The starting design is a nanobody of 126 residues, modelled against a bacterial YgiT-type zinc finger domain-containing protein.

Starting nanobody: QVQLQESGGGLVQAGGSLRLSCAASGRISSSSPMGWYRQAPGKEREFVATIEGDGSTDKADSVKGRFTISRDNAKNTVYLQMNSLKPEDTAVYYCAAENRIYILDDDEVPQRILKWGQGTQVTVSS

Target: MKCLHCRGEMARGFAPFHVDRSGCHIVLDTVPAWICGQCGEAYFEEREVDAIQDLIRSVEQNAKKLAATG

The predicted pose of the binder on its target:
């Protein structure tokens, strides 16, 4: 599998994703991705993006509940 | 949203030719790399050919001299001309493209997404 950008070999692997949002720092260490062995670029697919967006939405909703206890 | 729609697959006798098309809808830049991959039953998806935004191409060794990738930026379409087809070329052929999206509303840097089409079946009979 060749990288669309640099023509290096890509393999299924894992990449980190992180974001700071609404008083939270969220880190996902091992999101499935295509990884180029030559340039190190990571590509997510649509299903990884959808899952990340769902997770972030859930964290924000629960952070609001936690803040409301104060 | 970006969608990739393949067409041009079918049944052909060995030695024949087919031309696959991949029409991209949505906001794919004419500079975005695109390519073709294929998957035979019981095997992993494998690289066939890519074309970069500058028109540079690359192909798998197994298809060199037989397959040619090209693009028409005015139609936002990538083609795979397949000549001298062999039974071992039988597979579902998938179009792929790099897309760049913001995962969250306030992201400052877009993420690179590998977008796939639905696939088109190519069957080469002997």
């Amino acid at each position: 599998m060749k990288c669309l950008h640099c023509r290096g070999e890509m393999a299924r692997g894992f990449a980190p994703f992180h974001v700071d949002r609404s008083g939270c720092h969220i880190v996902l260490d091992t999101v499935p991705a295509w990884i180029c062995g030559q340039c190190g670029e990571a590509y997510f697919e649509e299903r990884e993006v959808d899952a990340i967006q769902d997770l972030i939405r859930s964290v924000e909703q629960n952070a609001k509940k936690l803040a409301a206890t104060g | 949203q970006v969608q990739l729609q393949e067409s041009g697959g079918g049944l052909v006798q060995a030695g024949g030719s087919l031309r696959l098309s991949c029409a991209a809808s949505g906001r794919i830049s004419s500079s975005s790399p695109m390519g073709w991959y294929r998957q035979a039953p019981g095997k992993e998806r494998e690289f066939v050919a890519t074309i970069e935004g500058d028109g540079s191409t690359d192909k798998a060794d197994s298809v060199k001299g037989r397959f040619t990738i090209s693009r028409d930026n005015a139609k936002n379409t990538v083609y795979l001309q397949m000549n001298s087809l062999k039974p071992e070329d039988t597979a579902v052929y998938y179009c792929a493209a790099e897309n760049r999206i913001y995962i969250l509303d306030d992201d400052e840097v877009p993420q690179r997404i590998l977008k796939w089409g639905q696939g088109t079946q190519v069957t080469v009979s002997s």

Residues are numbered sequentially along each chain, not by an antibody scheme. Every structure and binding outcome here is a computational estimate, and none has been measured.

The nanobody's framework, CDR1 and CDR2 sit against the target's N-terminal loop, between M1 and R7. Its long CDR3 reaches across the target's strands and helices. Binder R112 and L114 form backbone hydrogen bonds with target F44, while binder I101, I103 and L104 rest against target V49, Q53 and I56, respectively. Each variant makes replacements in the template, meaning the best nanobody so far, which is initially the starting design.

## Variant 1

Problem: What happens on changing G to R at position 35, in CDR1?

Solution: The replacement is predicted to diminish binding. Binder G35 only grazes target L4, and with arginine the nanobody cannot be placed reliably. There may be too little room for a long, charged side chain beside that leucine.

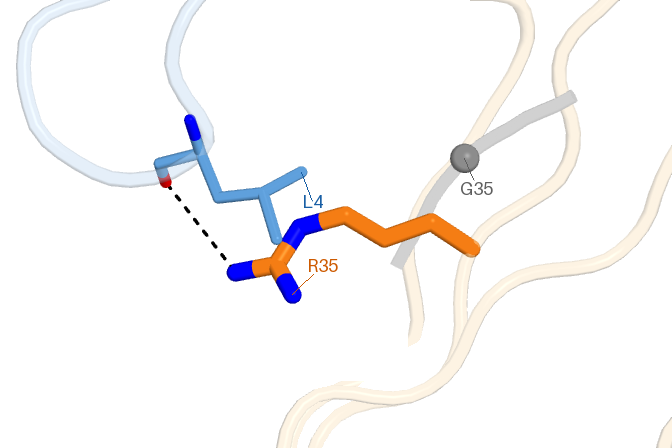
G to R at position 35 is shown near target L4, with the old side chain gray, the new one orange and the target's residues blue. Throughout, dashed lines are the polar contacts of just the one model drawn; the text goes by what most predictions agree on, which may be fewer bonds.

## Variant 2

Problem: What follows from M to V at position 34, in CDR1, and I to V at position 101, in CDR3?

Solution: Predicted affinity is about the same, so the template stays. Either residue at binder position 34 hardly reaches target L4, and binder V101 rests on target V49 as isoleucine does. The smaller hydrophobic side chains appear to do much the same job.

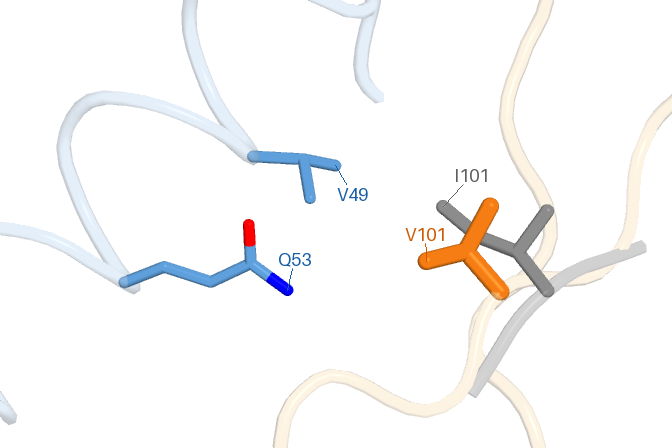
I to V at position 101 is shown with target V49 and Q53.

## Variant 3

Problem: How does CDR3 take I to H at position 113 together with L to Y at position 114?

Solution: This variant is inferior by the score. In the template, binder I113 lies against target F44, E45 and V49, and binder L114 against target L4, W34 and Y43. The variant has no dependable docking arrangement. More polar rings may fit this largely hydrophobic surface poorly, though neither replacement can be singled out.

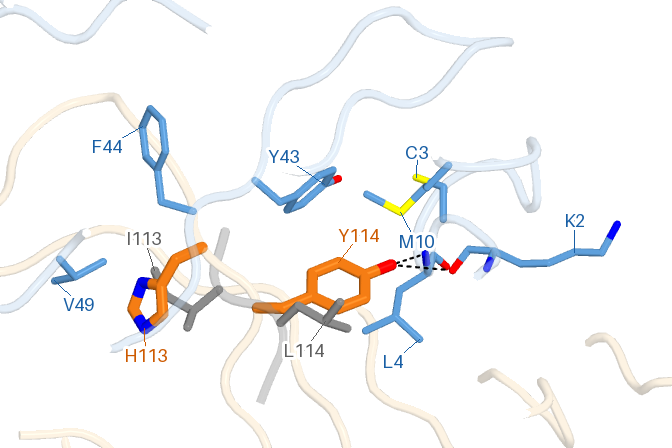
I to H at position 113 and L to Y at position 114 appear with target L4, Y43, F44 and V49.

## Variant 4

Problem: What is the effect of E to K at position 52, in CDR2, with L to D at position 104, in CDR3?

Solution: The pair is expected to enhance affinity greatly, and this variant becomes the template. Binder position 52 exchanges a salt bridge with target R7 for packing against target H5 and a hydrogen bond to its backbone. Binder position 104 gives up packing against target V19, R21 and I56 for a salt bridge with R21, despite the like charge of target E60 nearby. Neighbouring contacts shift too, with binder I103 meeting target I56 and binder V109 meeting target F17. The new polar pairings plausibly help, but their separate contributions are unknown.

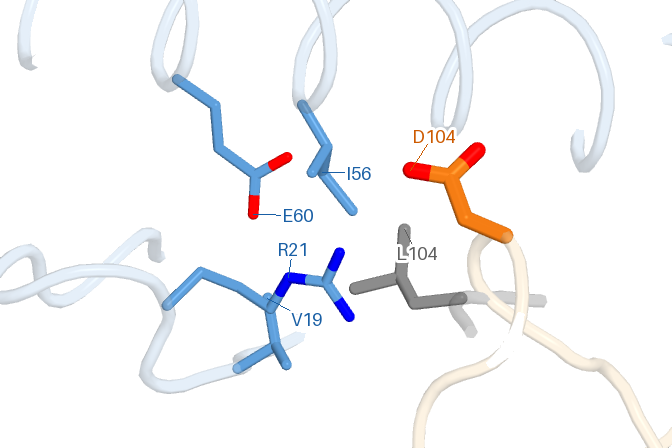
L to D at position 104 is shown among target V19, R21, I56 and E60.

## Variant 5

Problem: What does K to P at position 115, in CDR3, do?

Solution: It is predicted to destabilize the complex. Binder K115 forms a salt bridge with target E46, whereas proline makes no lasting contact. The cost may come from leaving that glutamate without a partner or from proline's restriction of the backbone.

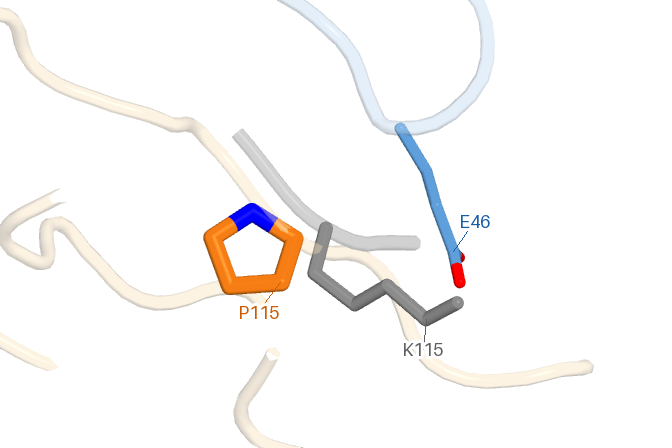
K to P at position 115 is shown beside target E46.

## Variant 6

Problem: How do E to D at position 98 and K to Y at position 115, both in CDR3, fare together?

Solution: The variant is about level by the score and is not carried forward. Binder E98 hydrogen bonds to target Y43 but lies near the like charge of target E41. The shorter D98 still touches that tyrosine and hydrogen bonds to target H5 instead. Binder Y115 replaces the salt bridge to target E46 with packing. Either both changes are neutral or they offset each other.

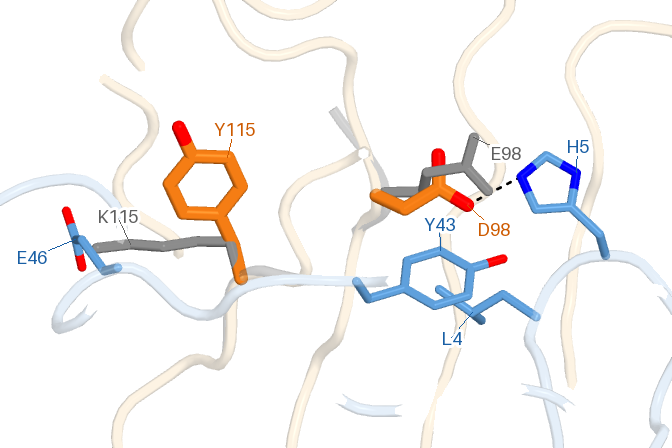
E to D at position 98 and K to Y at position 115 appear with target L4, H5, Y43 and E46.

## Variant 7

Problem: What comes of Q to V at position 111, in CDR3?

Solution: Valine is expected to reduce affinity. Binder Q111 both touches target F44 and hydrogen bonds to the backbone of target P16, and valine keeps only the packing. Other CDR3 contacts rearrange, with gains at target F17, V19 and D20 and losses at target V49, Q53 and I56. The missing hydrogen bond may help position the loop.

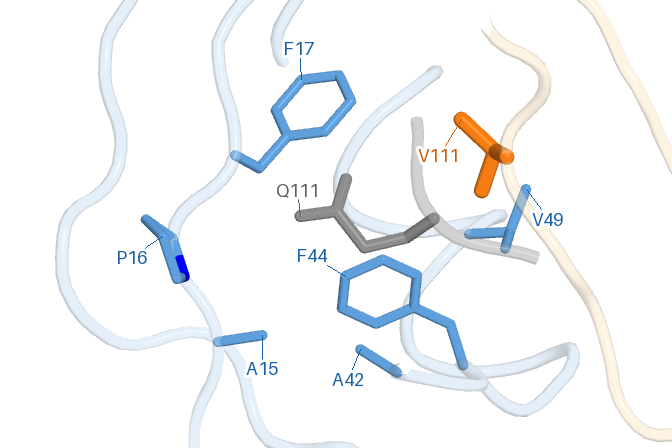
Q to V at position 111 is shown with target P16, F17 and F44.

## Variant 8

Problem: What about Q to I at position 111?

Solution: By the score, isoleucine is inferior to the template's glutamine. It reaches target F17 as well as F44, but cannot bond to the backbone of target P16, and CDR3 again loses contacts along the target helix. Extra hydrophobic contact apparently does not make up for these losses.

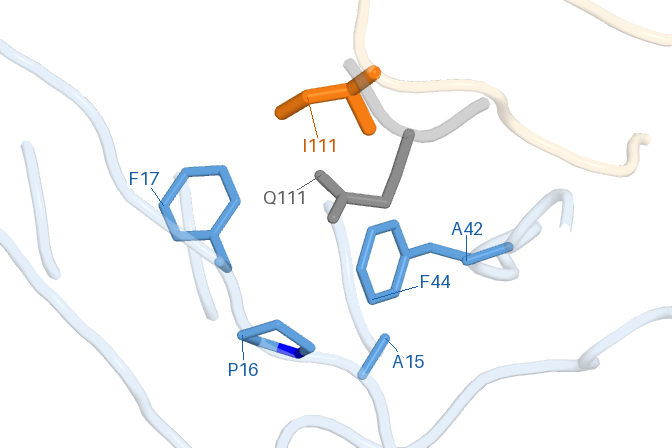
Q to I at position 111 is shown with target P16, F17 and F44.

## Variant 9

Problem: What results from G to Y at position 35 combined with R to F at position 112, in CDR3?

Solution: The combination is predicted to diminish binding sharply. In the template, binder G35 skims target L4, while binder R112 lies on target Y43 and pairs with the backbone of target F44. No trustworthy placement emerges for the variant. Crowding at position 35 would agree with the arginine result there, but the replacement at 112 may also contribute.

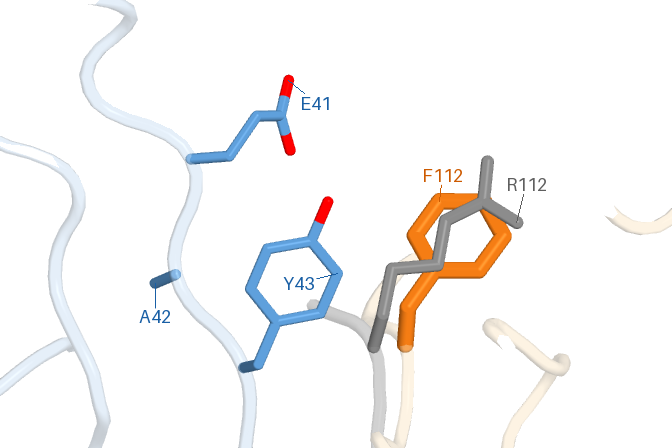
R to F at position 112 is shown with target E41, A42 and Y43.

## Variant 10

Problem: How does the complex respond to A to L at position 97 and Q to F at position 111, both in CDR3?

Solution: These replacements are predicted to destabilize it severely. Binder A97 only brushes target L4, so leucine may lack room, and phenylalanine cannot supply binder Q111's hydrogen bond to target P16. Both explanations are tentative, because the variant's position on the target is uncertain.

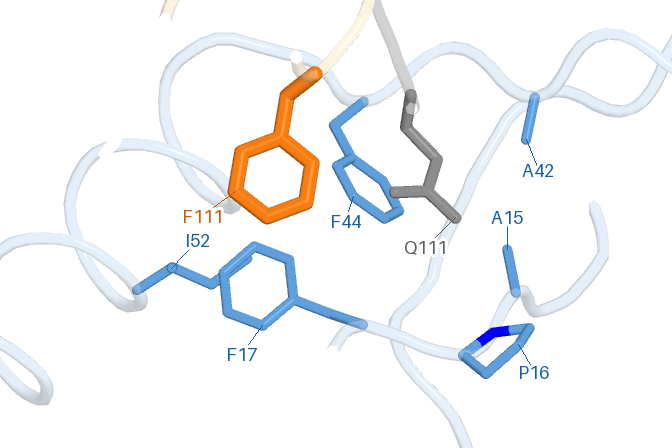
Q to F at position 111 is shown near target P16, F17 and F44, with the variant laid onto the template's pose.

## Variant 11

Problem: What is the effect of D to T at position 58, in CDR2, with I to R at position 101?

Solution: This variant is far inferior by the score. Binder T58 still touches target R7 but loses aspartate's salt bridge to it. Binder R101 keeps the contact with target V49 and adds salt bridges to target E46 and D50 and a hydrogen bond to target Q53. Although some packing is lost elsewhere, the contacts do not readily explain so large a drop.

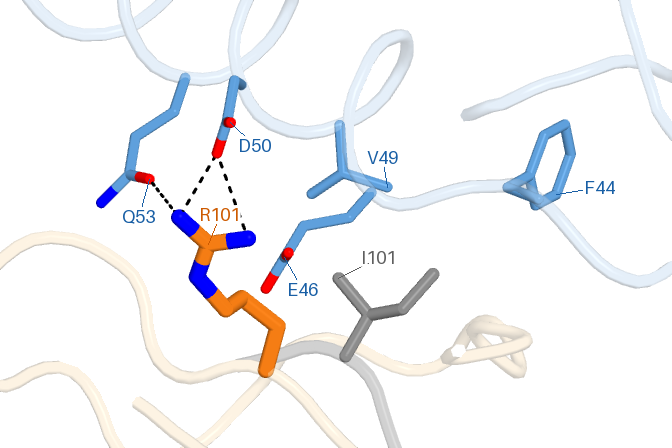
I to R at position 101 is shown among target E46, V49, D50 and Q53.

## Variant 12

Problem: What does L to R at position 114 do on its own?

Solution: Arginine is expected to reduce affinity substantially. Binder L114 rests against target Y43 and shares a backbone hydrogen bond with target F44, whereas the variant finds no reliable fit. A long, charged side chain probably suits this hydrophobic site poorly.

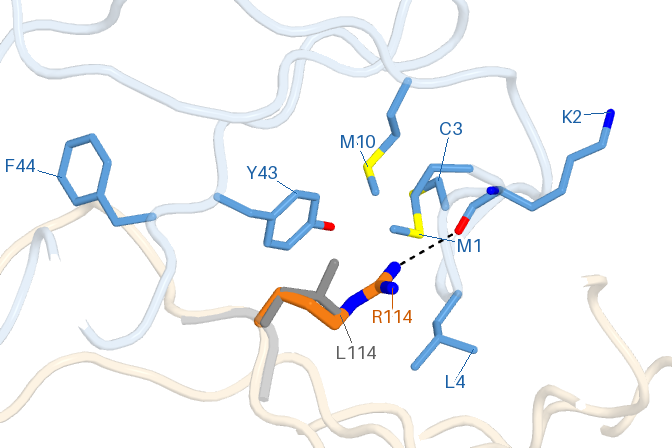
L to R at position 114 is shown with target L4, M10, Y43 and F44.

## Variant 13

Problem: What follows from D to N at position 58 and Q to Y at position 111?

Solution: Together they are predicted to boost binding, and both enter the template. Binder N58 stays against target R7 without the salt bridge. Binder Y111 packs against target F17 as well as F44, and hydrogen bonds to the backbone of target H18 in place of P16. Binder D107 also gains a salt bridge with target R21. Tyrosine seems to combine hydrophobic packing with a polar anchor, though the gain belongs to the pair.

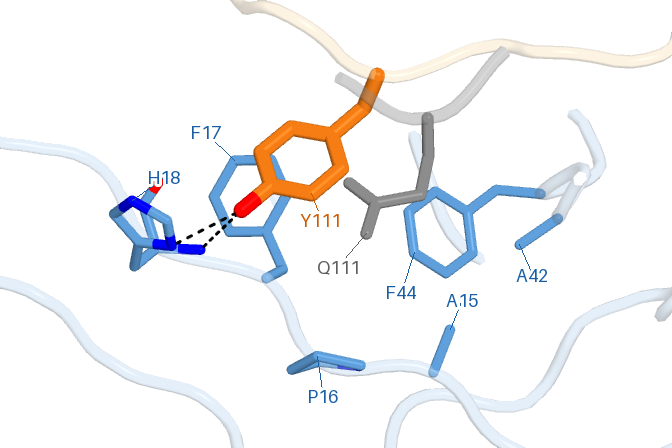
Q to Y at position 111 is shown with target P16, F17, H18 and F44.

## Variant 14

Problem: How does E to Y at position 98 compare with the template?

Solution: It is superior by the score and becomes the new template. Binder E98 touches and hydrogen bonds to target H5 and Y43. Tyrosine gives up those bonds, but lies against target C3, L4, H5 and Y43 and hydrogen bonds to the backbone of target L4. Its ring probably fills the space between the target's N-terminal loop and strand more fully.

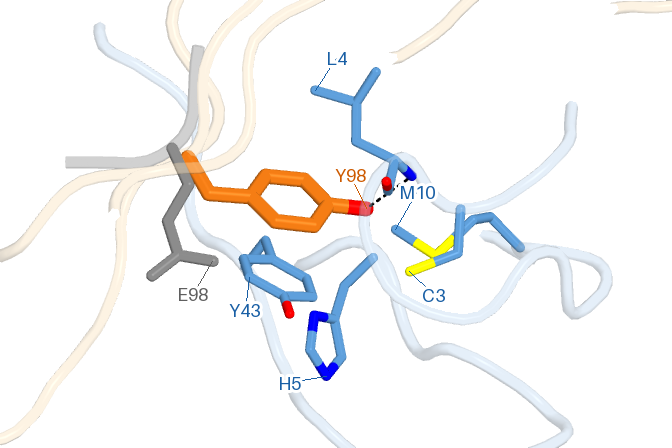
E to Y at position 98 is shown with target C3, L4, H5 and Y43.

## Variant 15

Problem: What happens with Y to F at position 111 and L to T at position 114?

Solution: The pair is predicted to destabilize the complex greatly. Binder F111 keeps the packing against target F17 and F44, but lacks the hydroxyl that bonds to target H18. Binder T114 loses leucine's contact with target W34 and its backbone bond to target F44, leaving only glancing contacts. The losses at either position could account for the drop.

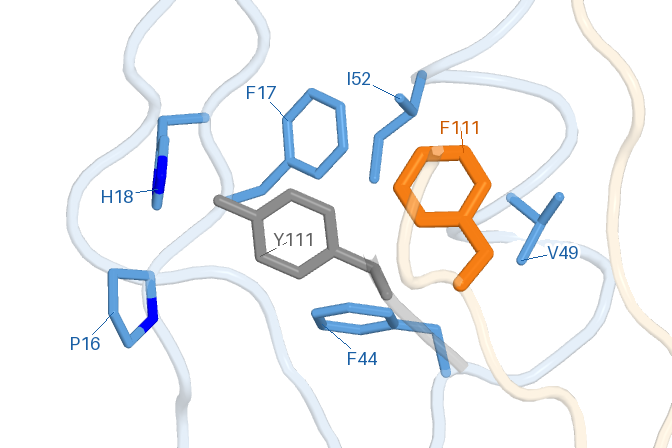
Y to F at position 111 is shown with target F17, H18 and F44.

## Variant 16

Problem: What is the result of T to I at position 50, in CDR2?

Solution: Isoleucine is expected to reduce affinity by a wide margin. Both side chains touch target L4, but only threonine hydrogen bonds to its backbone. Binder P33 and K52 also lose their packing against target H5, which suggests that the small polar residue helps seat this target loop.

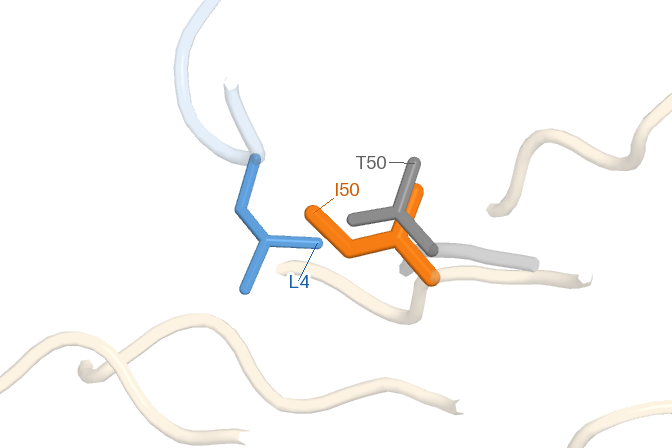
T to I at position 50 is shown beside target L4.

## The final template

The best design overall is variant 14: QVQLQESGGGLVQAGGSLRLSCAASGRISSSSPMGWYRQAPGKEREFVATIKGDGSTNKADSVKGRFTISRDNAKNTVYLQMNSLKPEDTAVYYCAAYNRIYIDDDDEVPYRILKWGQGTQVTVSS

It carries E to K at position 52, D to N at position 58, E to Y at position 98, L to D at position 104 and Q to Y at position 111. It is far superior to the starting design by the score, and its interface is predicted with confidence.

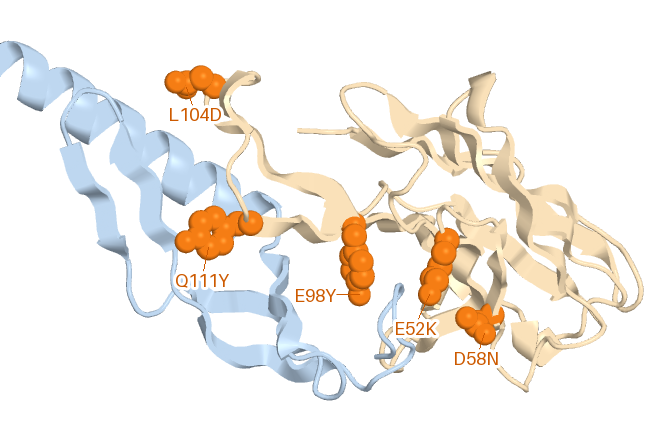
The whole final complex is shown with the target pale blue, the binder pale orange and the side chains that differ from the start as orange spheres.

## What this target wants

The predictions favor side chains that pack against the target while hydrogen bonding to its backbone. At the target's N-terminal loop, binder T50 and Y98 do this, each supported by a single replacement, and binder K52 follows the same pattern. Binder Y111 does likewise at target F17, H18 and F44.

They also favor keeping the backbone pairing of binder R112 and L114 with target F44, with leucine's hydrophobic side chain at 114. Around this core, opposite charges meet: binder D104, favored jointly with K52, faces target R21 and R57, and binder K115 faces target E46.

In the binder, the predictions argue against bulk at position 35, isoleucine at 50, purely hydrophobic side chains at 111, arginine at 114 and proline at 115. Added salt bridges are no guarantee, as the variant carrying R101 shows, and packing combined with a backbone hydrogen bond is the more consistent guide to predicted affinity.